Biochemist: The target is the bacterial nucleoid-associated protein DSM19430T_32540: MRGMNDMLRQAQQMQRKMTELQDQLGTRTVEATSGGGMVAVVCNGKQDILSIKIDPAAVDPSDVDMLQDLVLTAINEAIRQSKAMVEKEMGAITGGMKIPGLF

The starting antibody Fv, numbered sequentially along each chain, is: VH: QVQLVQSGAEVKKPGASVKVSCKGSGYTFTDHNLHWVRQAPGQRLEWIGEIVVGTRRTYYNQKFKGRVTLTVDISASTAYMELSSLRSEDTAVYYCARQGKSESGGLYFDVWGQGTLVTVSS VL: DVVMTQSPLSLPVTPGEPASISCRSSQSLLNIYGLSRLNWYLQKPGQSPQLLIYGASNRFSGVPDRFSGSGSGTDFTLKISRVEAEDVGVYYCMQMRQLPLTFGQGTKVEIK

Co-folded model of the target and the binder:
Amino acid sequence: MRGMNDMLRQAQQMQRKMTELQDQLGTRTVEATSGGGMVAVVCNGKQDILSIKIDPAAVDPSDVDMLQDLVLTAINEAIRQSKAMVEKEMGAITGGMKIPGLF
Amino acid sequence: QVQLVQSGAEVKKPGASVKVSCKGSGYTFTDHNLHWVRQAPGQRLEWIGEIVVGTRRTYYNQKFKGRVTLTVDISASTAYMELSSLRSEDTAVYYCARQGKSESGGLYFDVWGQGTLVTVSS
Amino acid sequence: DVVMTQSPLSLPVTPGEPASISCRSSQSLLNIYGLSRLNWYLQKPGQSPQLLIYGASNRFSGVPDRFSGSGSGTDFTLKISRVEAEDVGVYYCMQMRQLPLTFGQGTKVEIK
């Protein structure tokens, strides 16, 4: 009896926290950088790329491969950190349970 | 308590290589870029390079390119700096440093390892 | 490379008195956000460097408010309003505007 009431209360709290997180995903952001900050990329919890900022010091017309690598690295890192942020926050709400399709 | 713990002091002969380890704890290792910096006795700090831990991509100070390799073992939460073809002027304390997470525009090293003395002598 | 120049290189102080350290860069440190990518570190005797100030003027968490940074572009200043015995060590400015990342020569602050 007591254990059932506690589980129900915990489930209701978890549902509220998850709804709050889902509402916030578009406003939660991460920033990743490459090359000591020469490229910075901001991504939200929905994995939308919100900005790419390229410092002019990263732009060398004779080495376009380096510029592309800096951008690709920062983008991939921003997406990876976005996924990790969402997984960590969902894990804190669910006590370690994974929810299919939410990541 | 975020920590970076480095391997112990090394004594090397000219022409040898050294590999310094840096173990991170108290944080998600793949969420932060790591940098390596050295300080020769009585000299200023000198940046060696960066590794983007999550992707393993590296960027080096051209002064060391060809002699330095930065790697990570994510499962061990450990970064490595290997410096080859050692010379006496490579005698220094070698630090790993974690790049902090900041709002747009701010970058800094928020956590440093304790340092590893590498002595190169004949 | 961006050259970072500190002045003075040696700064003997009396506890309780103010101290001021200058750092000058060979080119502008303003990033695309309008923030100067200039950091200040303190290396106490026998220790690793520790962050004091980032973005020229932002005090890092846990750093006493007697430390303040100012300046923009190429000229920067670190001030200690009342030097305490625990503030001895070597102070470095560092730029993170472009690779390679570079540090100043250091300013040794010591009790006279």

Structural biologist: All structures and binding effects here are computed predictions, not laboratory measurements.

Biochemist: Is the heavy Q99T variant affinity-enhancing, affinity-reducing or neutral?

Structural biologist: Affinity-reducing, by prediction. Heavy Gln99 in CDR-H3 hydrogen-bonds to target Thr33. Threonine may be too short to reach it, though the variant cannot be placed reliably. The start remains the running best.

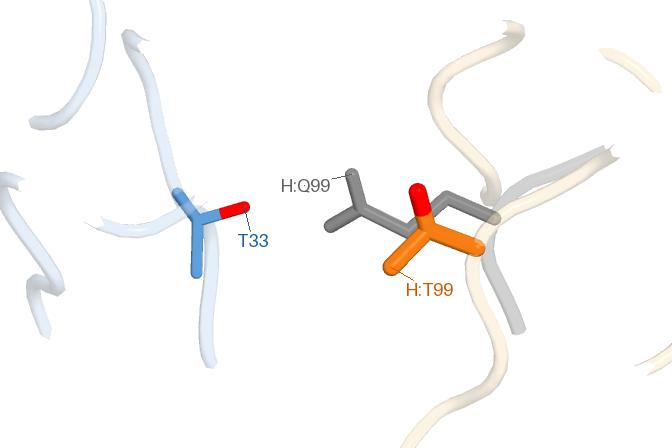
Heavy Q99T near target Thr33, with the old side chain gray, the new one orange and target residues blue. Only one of the repeated predictions is pictured each time, with dashes for its possible hydrogen bonds; the discussion ignores those that don't recur across predictions.

Biochemist: Does heavy K101M improve recognition of the target?

Structural biologist: Yes, predicted recognition improves, making this the running best. In CDR-H3, lysine's hydrogen bond to target Gln81 gives way to methionine packing against target Glu31. Heavy Thr55 also meets target Asn76, while heavy Leu107 leaves target Gly37. A flexible, uncharged chain may suit the carbon stretch of that glutamate.

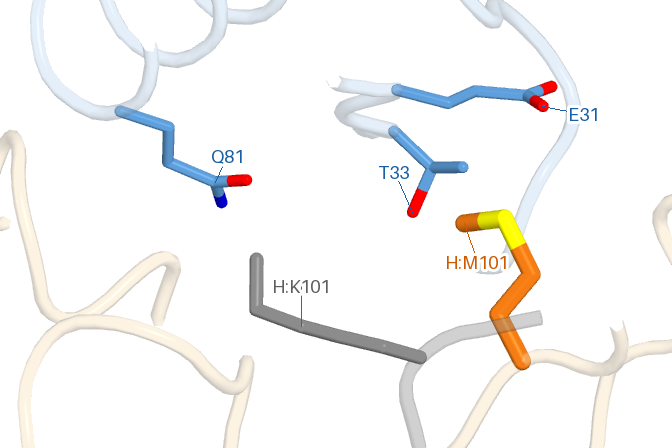
Heavy K101M with target Glu31, Thr33 and Gln81.

Biochemist: True or false: heavy M101W would cost some binding.

Structural biologist: True, and the predicted loss is large. Methionine rests against target Glu31, whereas tryptophan yields no dependable pose. Its rigid rings are perhaps too bulky here.

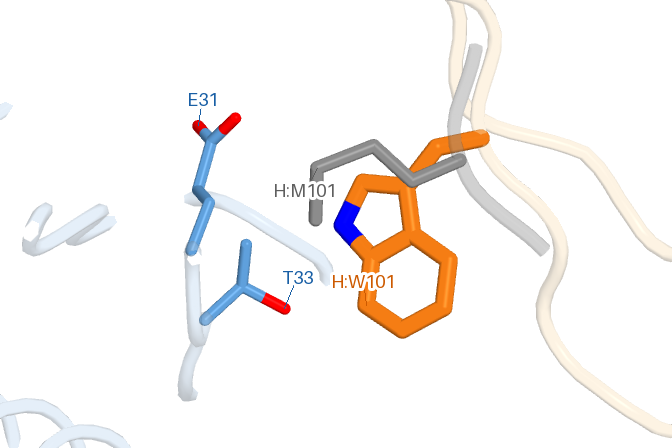
Heavy M101W beside target Glu31 and Thr33.

Biochemist: Does heavy M101R undermine what the running best does well?

Structural biologist: Yes, modelled binding weakens. Despite its opposite charge, arginine only grazes target Glu31. Light Tyr33 gains a hydrogen bond to that glutamate, and light Ile32 shifts from target Pro56 to Lys53. With both lysine and arginine trailing methionine, packing seems more useful here than positive charge.

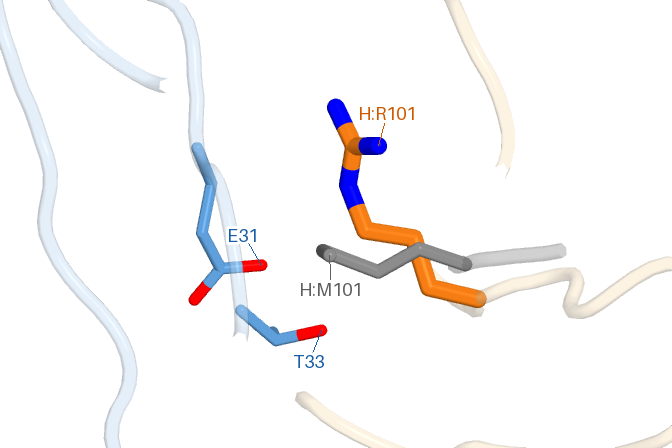
Heavy M101R beside target Glu31 and Thr33.

Biochemist: Can I order heavy E50D with light R97K without losing binding?

Structural biologist: No, binding is expected to drop sharply. Heavy Glu50 in CDR-H2 hydrogen-bonds to the backbone of target Gly35 and Gly36, while the shorter aspartate hardly reaches Gly36. In CDR-L3, light Lys97 keeps arginine's packing and salt bridge with target Asp55. That points toward the heavy swap, though neither is tested alone.

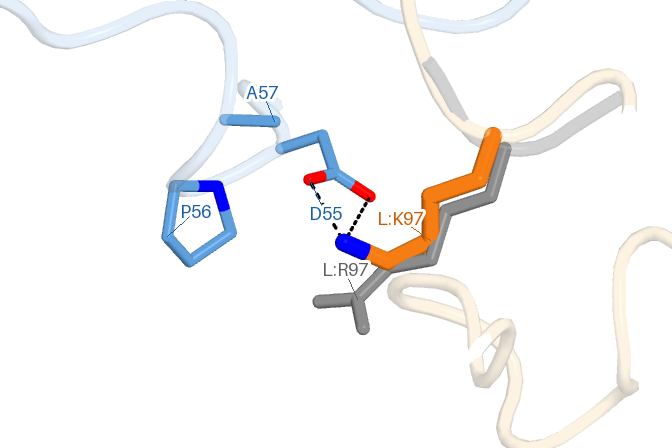
Light R97K with target Asp55, Pro56 and Ala57.

Biochemist: How would you classify the effect of heavy T30E on affinity?

Structural biologist: Enhancing, in the prediction, so it becomes the running best. This CDR-H1 residue keeps its backbone hydrogen bond to target Arg80 and trades threonine's side-chain hydrogen bond for packing. Negative charge near that arginine plausibly helps, even though heavy Asp31 now lies near the like-charged target Glu77 and heavy Tyr59 leaves target Gly35.

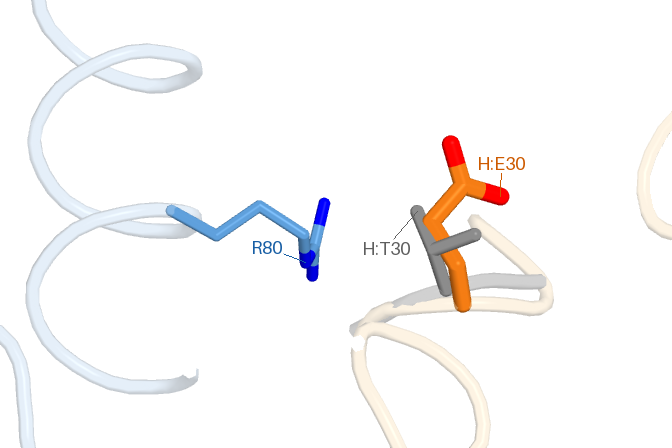
Heavy T30E beside target Arg80.

Biochemist: Does light L30F confer better recognition?

Structural biologist: No, predicted recognition is essentially unaffected. Neither side chain at this CDR-L1 position makes lasting contact with the target, and leucine stays.

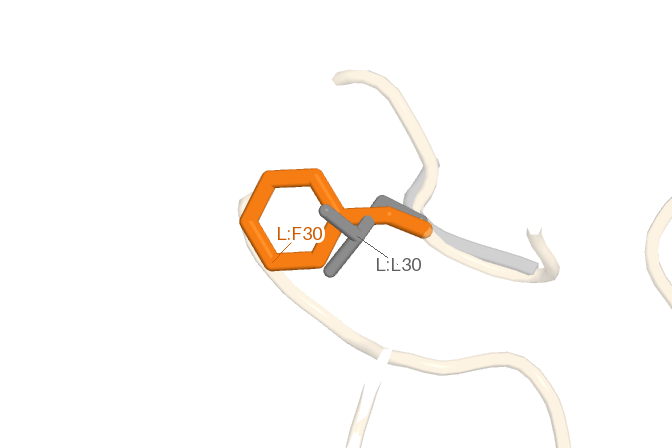
Light L30F, with no target residue close enough to draw.

Biochemist: True or false: heavy L107Y would sacrifice some binding.

Structural biologist: False; computed binding is about the same. Leucine in CDR-H3 lies against target Thr33. Tyrosine keeps that contact, reaches target Gly37 and hydrogen-bonds to target Glu31. The extra contacts bring no clear benefit, so leucine stays.

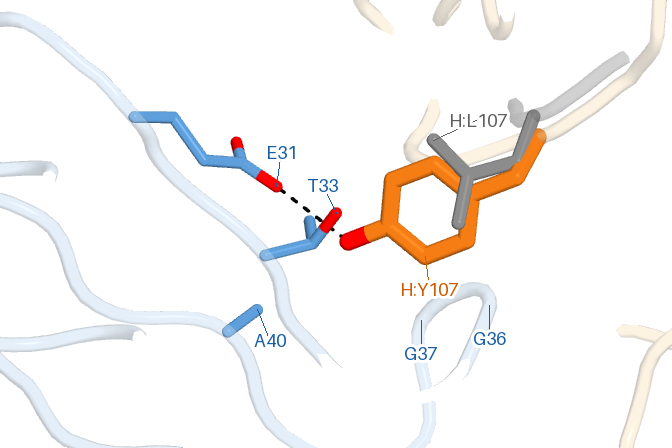
Heavy L107Y among target Glu31, Thr33, Gly36, Gly37 and Ala40.

Biochemist: Does pairing heavy E50D with heavy M101L undermine the running best?

Structural biologist: Yes, predicted binding suffers badly. The original residues hold target Gly35, Gly36 and Glu31, but the variant has no trustworthy pose to compare. Both variants with heavy Asp50 fare very poorly, suggesting that glutamate's reach matters, although leucine could contribute here.

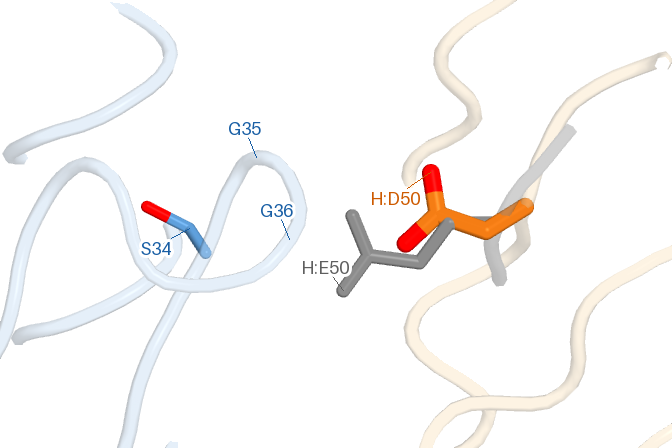
Heavy E50D near target Ser34, Gly35 and Gly36.

Biochemist: Can I order light I32R without worrying about binding?

Structural biologist: Yes, binding is predicted to hold steady. Isoleucine in CDR-L1 sits against target Lys53 and Ile54, while arginine merely brushes Ile54. That packing appears dispensable, but with nothing gained, the running best stands.

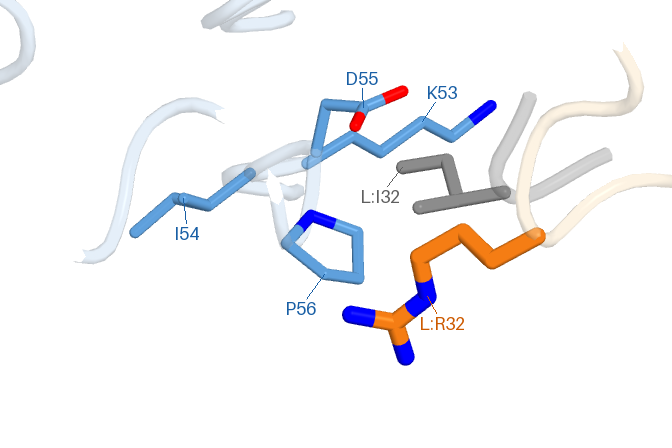
Light I32R with target Lys53, Ile54, Asp55 and Pro56.

Biochemist: Is light L99R affinity-enhancing, affinity-reducing or neutral?

Structural biologist: Strongly affinity-reducing, as modelled. Leucine in CDR-L3 nestles against target Gly35 and Met38. The arginine variant cannot be positioned with confidence; a long, charged chain probably fits this nonpolar patch poorly.

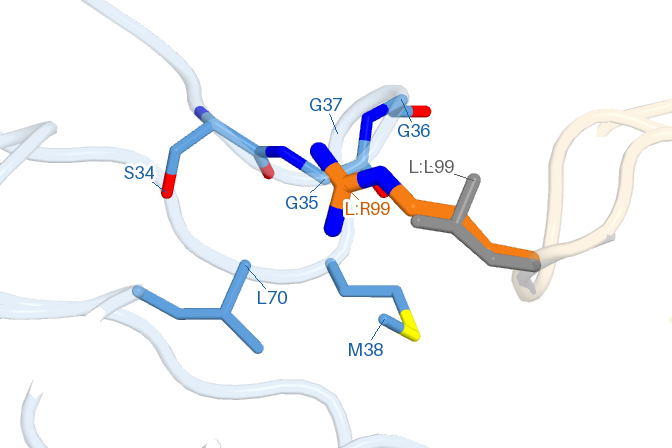
Light L99R laid onto the earlier design's pose, near target Gly35, Met38 and Leu70.

Biochemist: Do heavy T55V and heavy R57K together improve recognition?

Structural biologist: Yes, predicted recognition improves, and both CDR-H2 swaps join the running best. Valine covers target Asn76 and Glu77 as threonine does, with a methyl replacing the hydroxyl. Lysine retains the salt bridge to target Asp69 and contact with Thr73, without arginine's packing against Asp69. Heavy Tyr59 gains a hydrogen bond to that aspartate's backbone and leaves target Ser34. The loop may sit better on the helix, but neither swap can be credited alone.

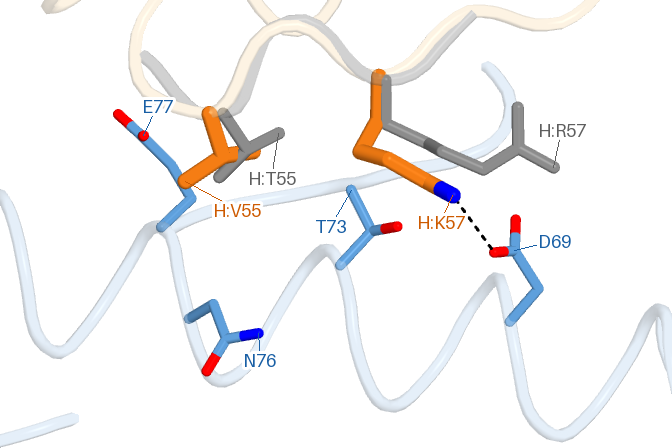
Heavy T55V and R57K with target Asp69, Thr73, Asn76 and Glu77.

Biochemist: True or false: light I32W would cost some binding.

Structural biologist: False; modelled binding is retained. Isoleucine now touches target Pro56, whereas tryptophan spreads over target Ala40, Lys53, Ile54 and Asp55. With arginine also neutral, this position looks tolerant. Isoleucine stays.

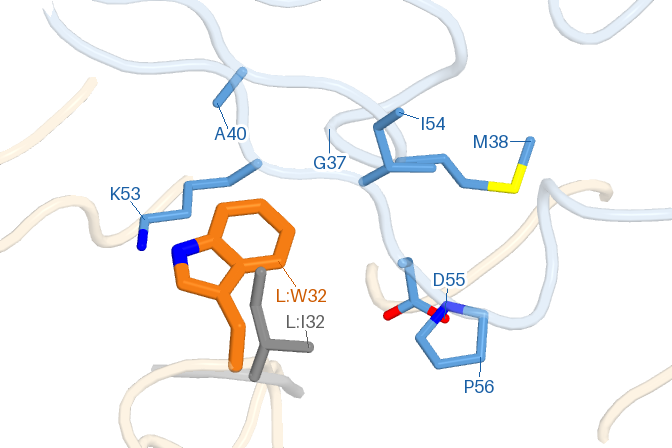
Light I32W near target Ala40, Lys53, Ile54, Asp55 and Pro56.

Biochemist: Does heavy E30D undermine the running best?

Structural biologist: No, it keeps pace in the prediction, though glutamate stays. Aspartate preserves the backbone hydrogen bond and packing with target Arg80 and adds a salt bridge. Either acid seems to serve.

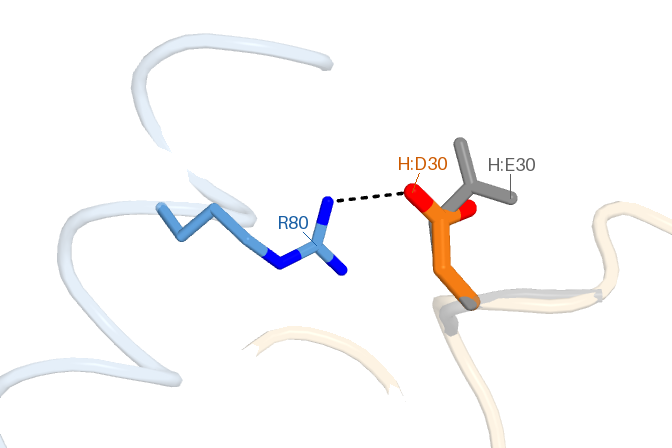
Heavy E30D beside target Arg80.

Biochemist: Can I order light N31V and keep binding?

Structural biologist: Yes, binding is expected to stay level. Both residues at this CDR-L1 position only skim target Asp55, so little seems at stake. The swap is not carried forward.

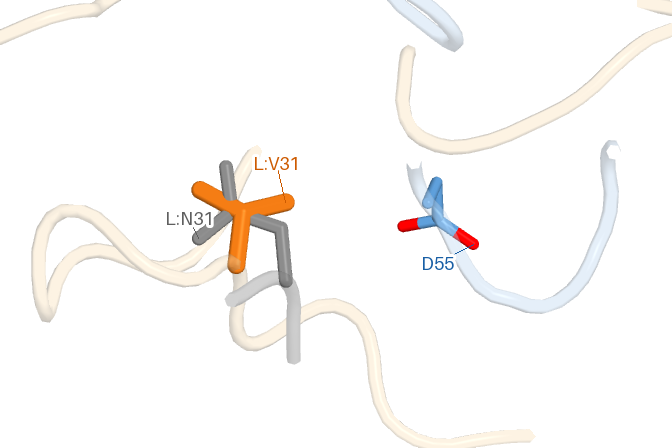
Light N31V near target Asp55.

Biochemist: How would you classify light M96S?

Structural biologist: As predicted to reduce affinity. Methionine in CDR-L3 presses against target Gly36, which serine scarcely reaches. Heavy Leu107 shifts from target Thr33 to Gly36, and heavy Tyr59 loses its hydrogen bond to the backbone of target Asp69. Glycine has no side chain, so the binder may need a long one to fill the space.

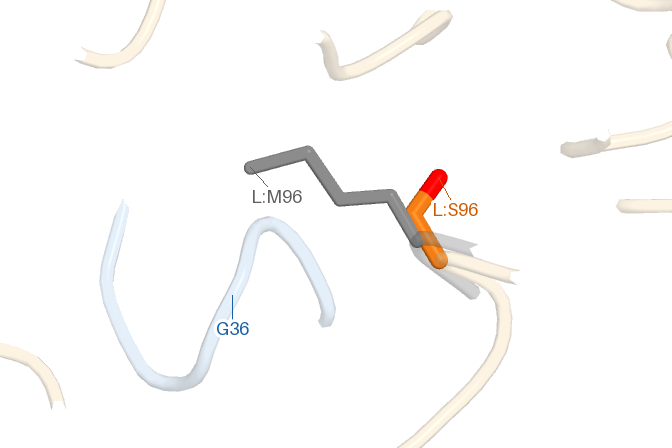
Light M96S beside target Gly36.

Biochemist: Does heavy Y59M with heavy Q99T improve recognition?

Structural biologist: No, computed recognition worsens. In CDR-H2, methionine keeps tyrosine's packing against target Met66 and Leu70 but, lacking the hydroxyl, loses the hydrogen bonds to target Asp69 and Thr73. Heavy Thr99 gives up glutamine's bond to target Thr33, and the salt bridge from heavy Lys57 to target Asp69 disappears. Since Q99T alone is already unfavorable, methionine's share is uncertain.

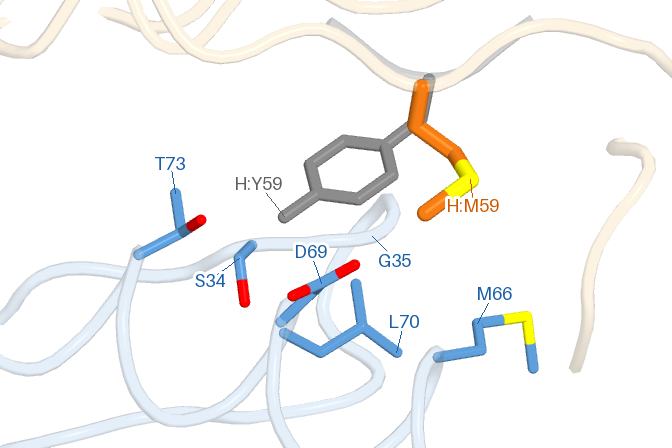
Heavy Y59M with target Met66, Asp69, Leu70 and Thr73.

Biochemist: True or false: light R37N with light M96N would cost some binding.

Structural biologist: True, predicted binding falls. Light Arg37 in CDR-L1 has a marginal contact with target Gly37 that asparagine loses. Light Asn96, like serine, falls short of packing against target Gly36, and heavy Leu107 again moves there from target Thr33. This fits a need for methionine's length, though the swaps are not separated.

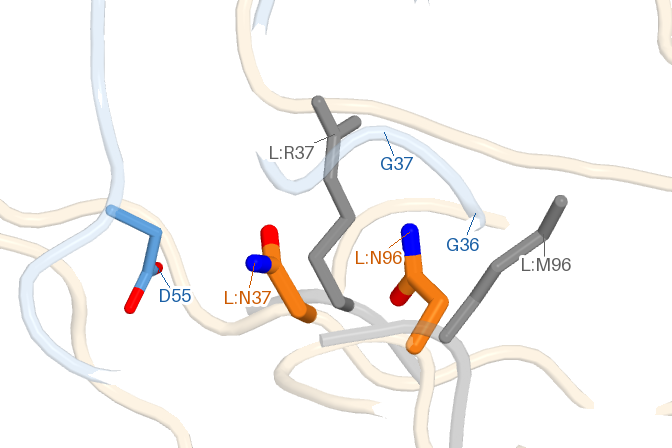
Light M96N and R37N with target Gly36, Gly37 and Asp55.

Biochemist: Which design comes out best overall?

Structural biologist: The one carrying heavy T30E, T55V, R57K and K101M. It is predicted to bind far better than the start, with a confidently modelled interface: VH: QVQLVQSGAEVKKPGASVKVSCKGSGYTFEDHNLHWVRQAPGQRLEWIGEIVVGVRKTYYNQKFKGRVTLTVDISASTAYMELSSLRSEDTAVYYCARQGMSESGGLYFDVWGQGTLVTVSS VL: DVVMTQSPLSLPVTPGEPASISCRSSQSLLNIYGLSRLNWYLQKPGQSPQLLIYGASNRFSGVPDRFSGSGSGTDFTLKISRVEAEDVGVYYCMQMRQLPLTFGQGTKVEIK

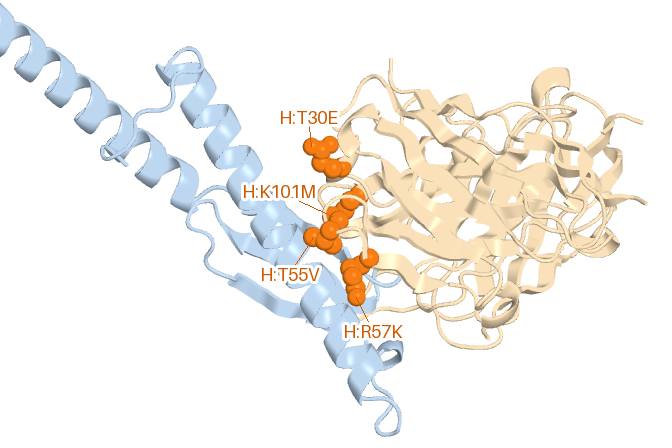
The final complex, with the target pale blue, the binder pale orange and side chains that differ from the start as orange spheres.

Biochemist: What does this target want from a binder?

Structural biologist: Along the target's helix, the predictions favor complementary charges flanking close packing. An acid at heavy position 30 joins heavy Asp31 at target Arg80, and heavy Lys57 pairs with target Asp69. Heavy Val52 and Val55 cover the surface between, while heavy Tyr59 supplies both packing and hydrogen bonds.

Around the target's glycine loop and adjoining strands, they favor side chains with enough reach. Heavy Glu50 hydrogen-bonds to the loop's backbone, and heavy Asn33 and Gln99 to target Thr33. Nonpolar chains complete the fit: light Met96 at target Gly36, light Leu99 at target Gly35 and Met38, and heavy Met101 at target Glu31. Nearby, light Arg97 pairs with target Asp55.

The predictions argue against shortening heavy Gln99, light Met96 and probably heavy Glu50, against positive charge or tryptophan at heavy position 101, and against arginine at light position 99. Light positions 30 to 32 and heavy position 107 tolerate the swaps tried, but added contacts there bring no clear predicted gain.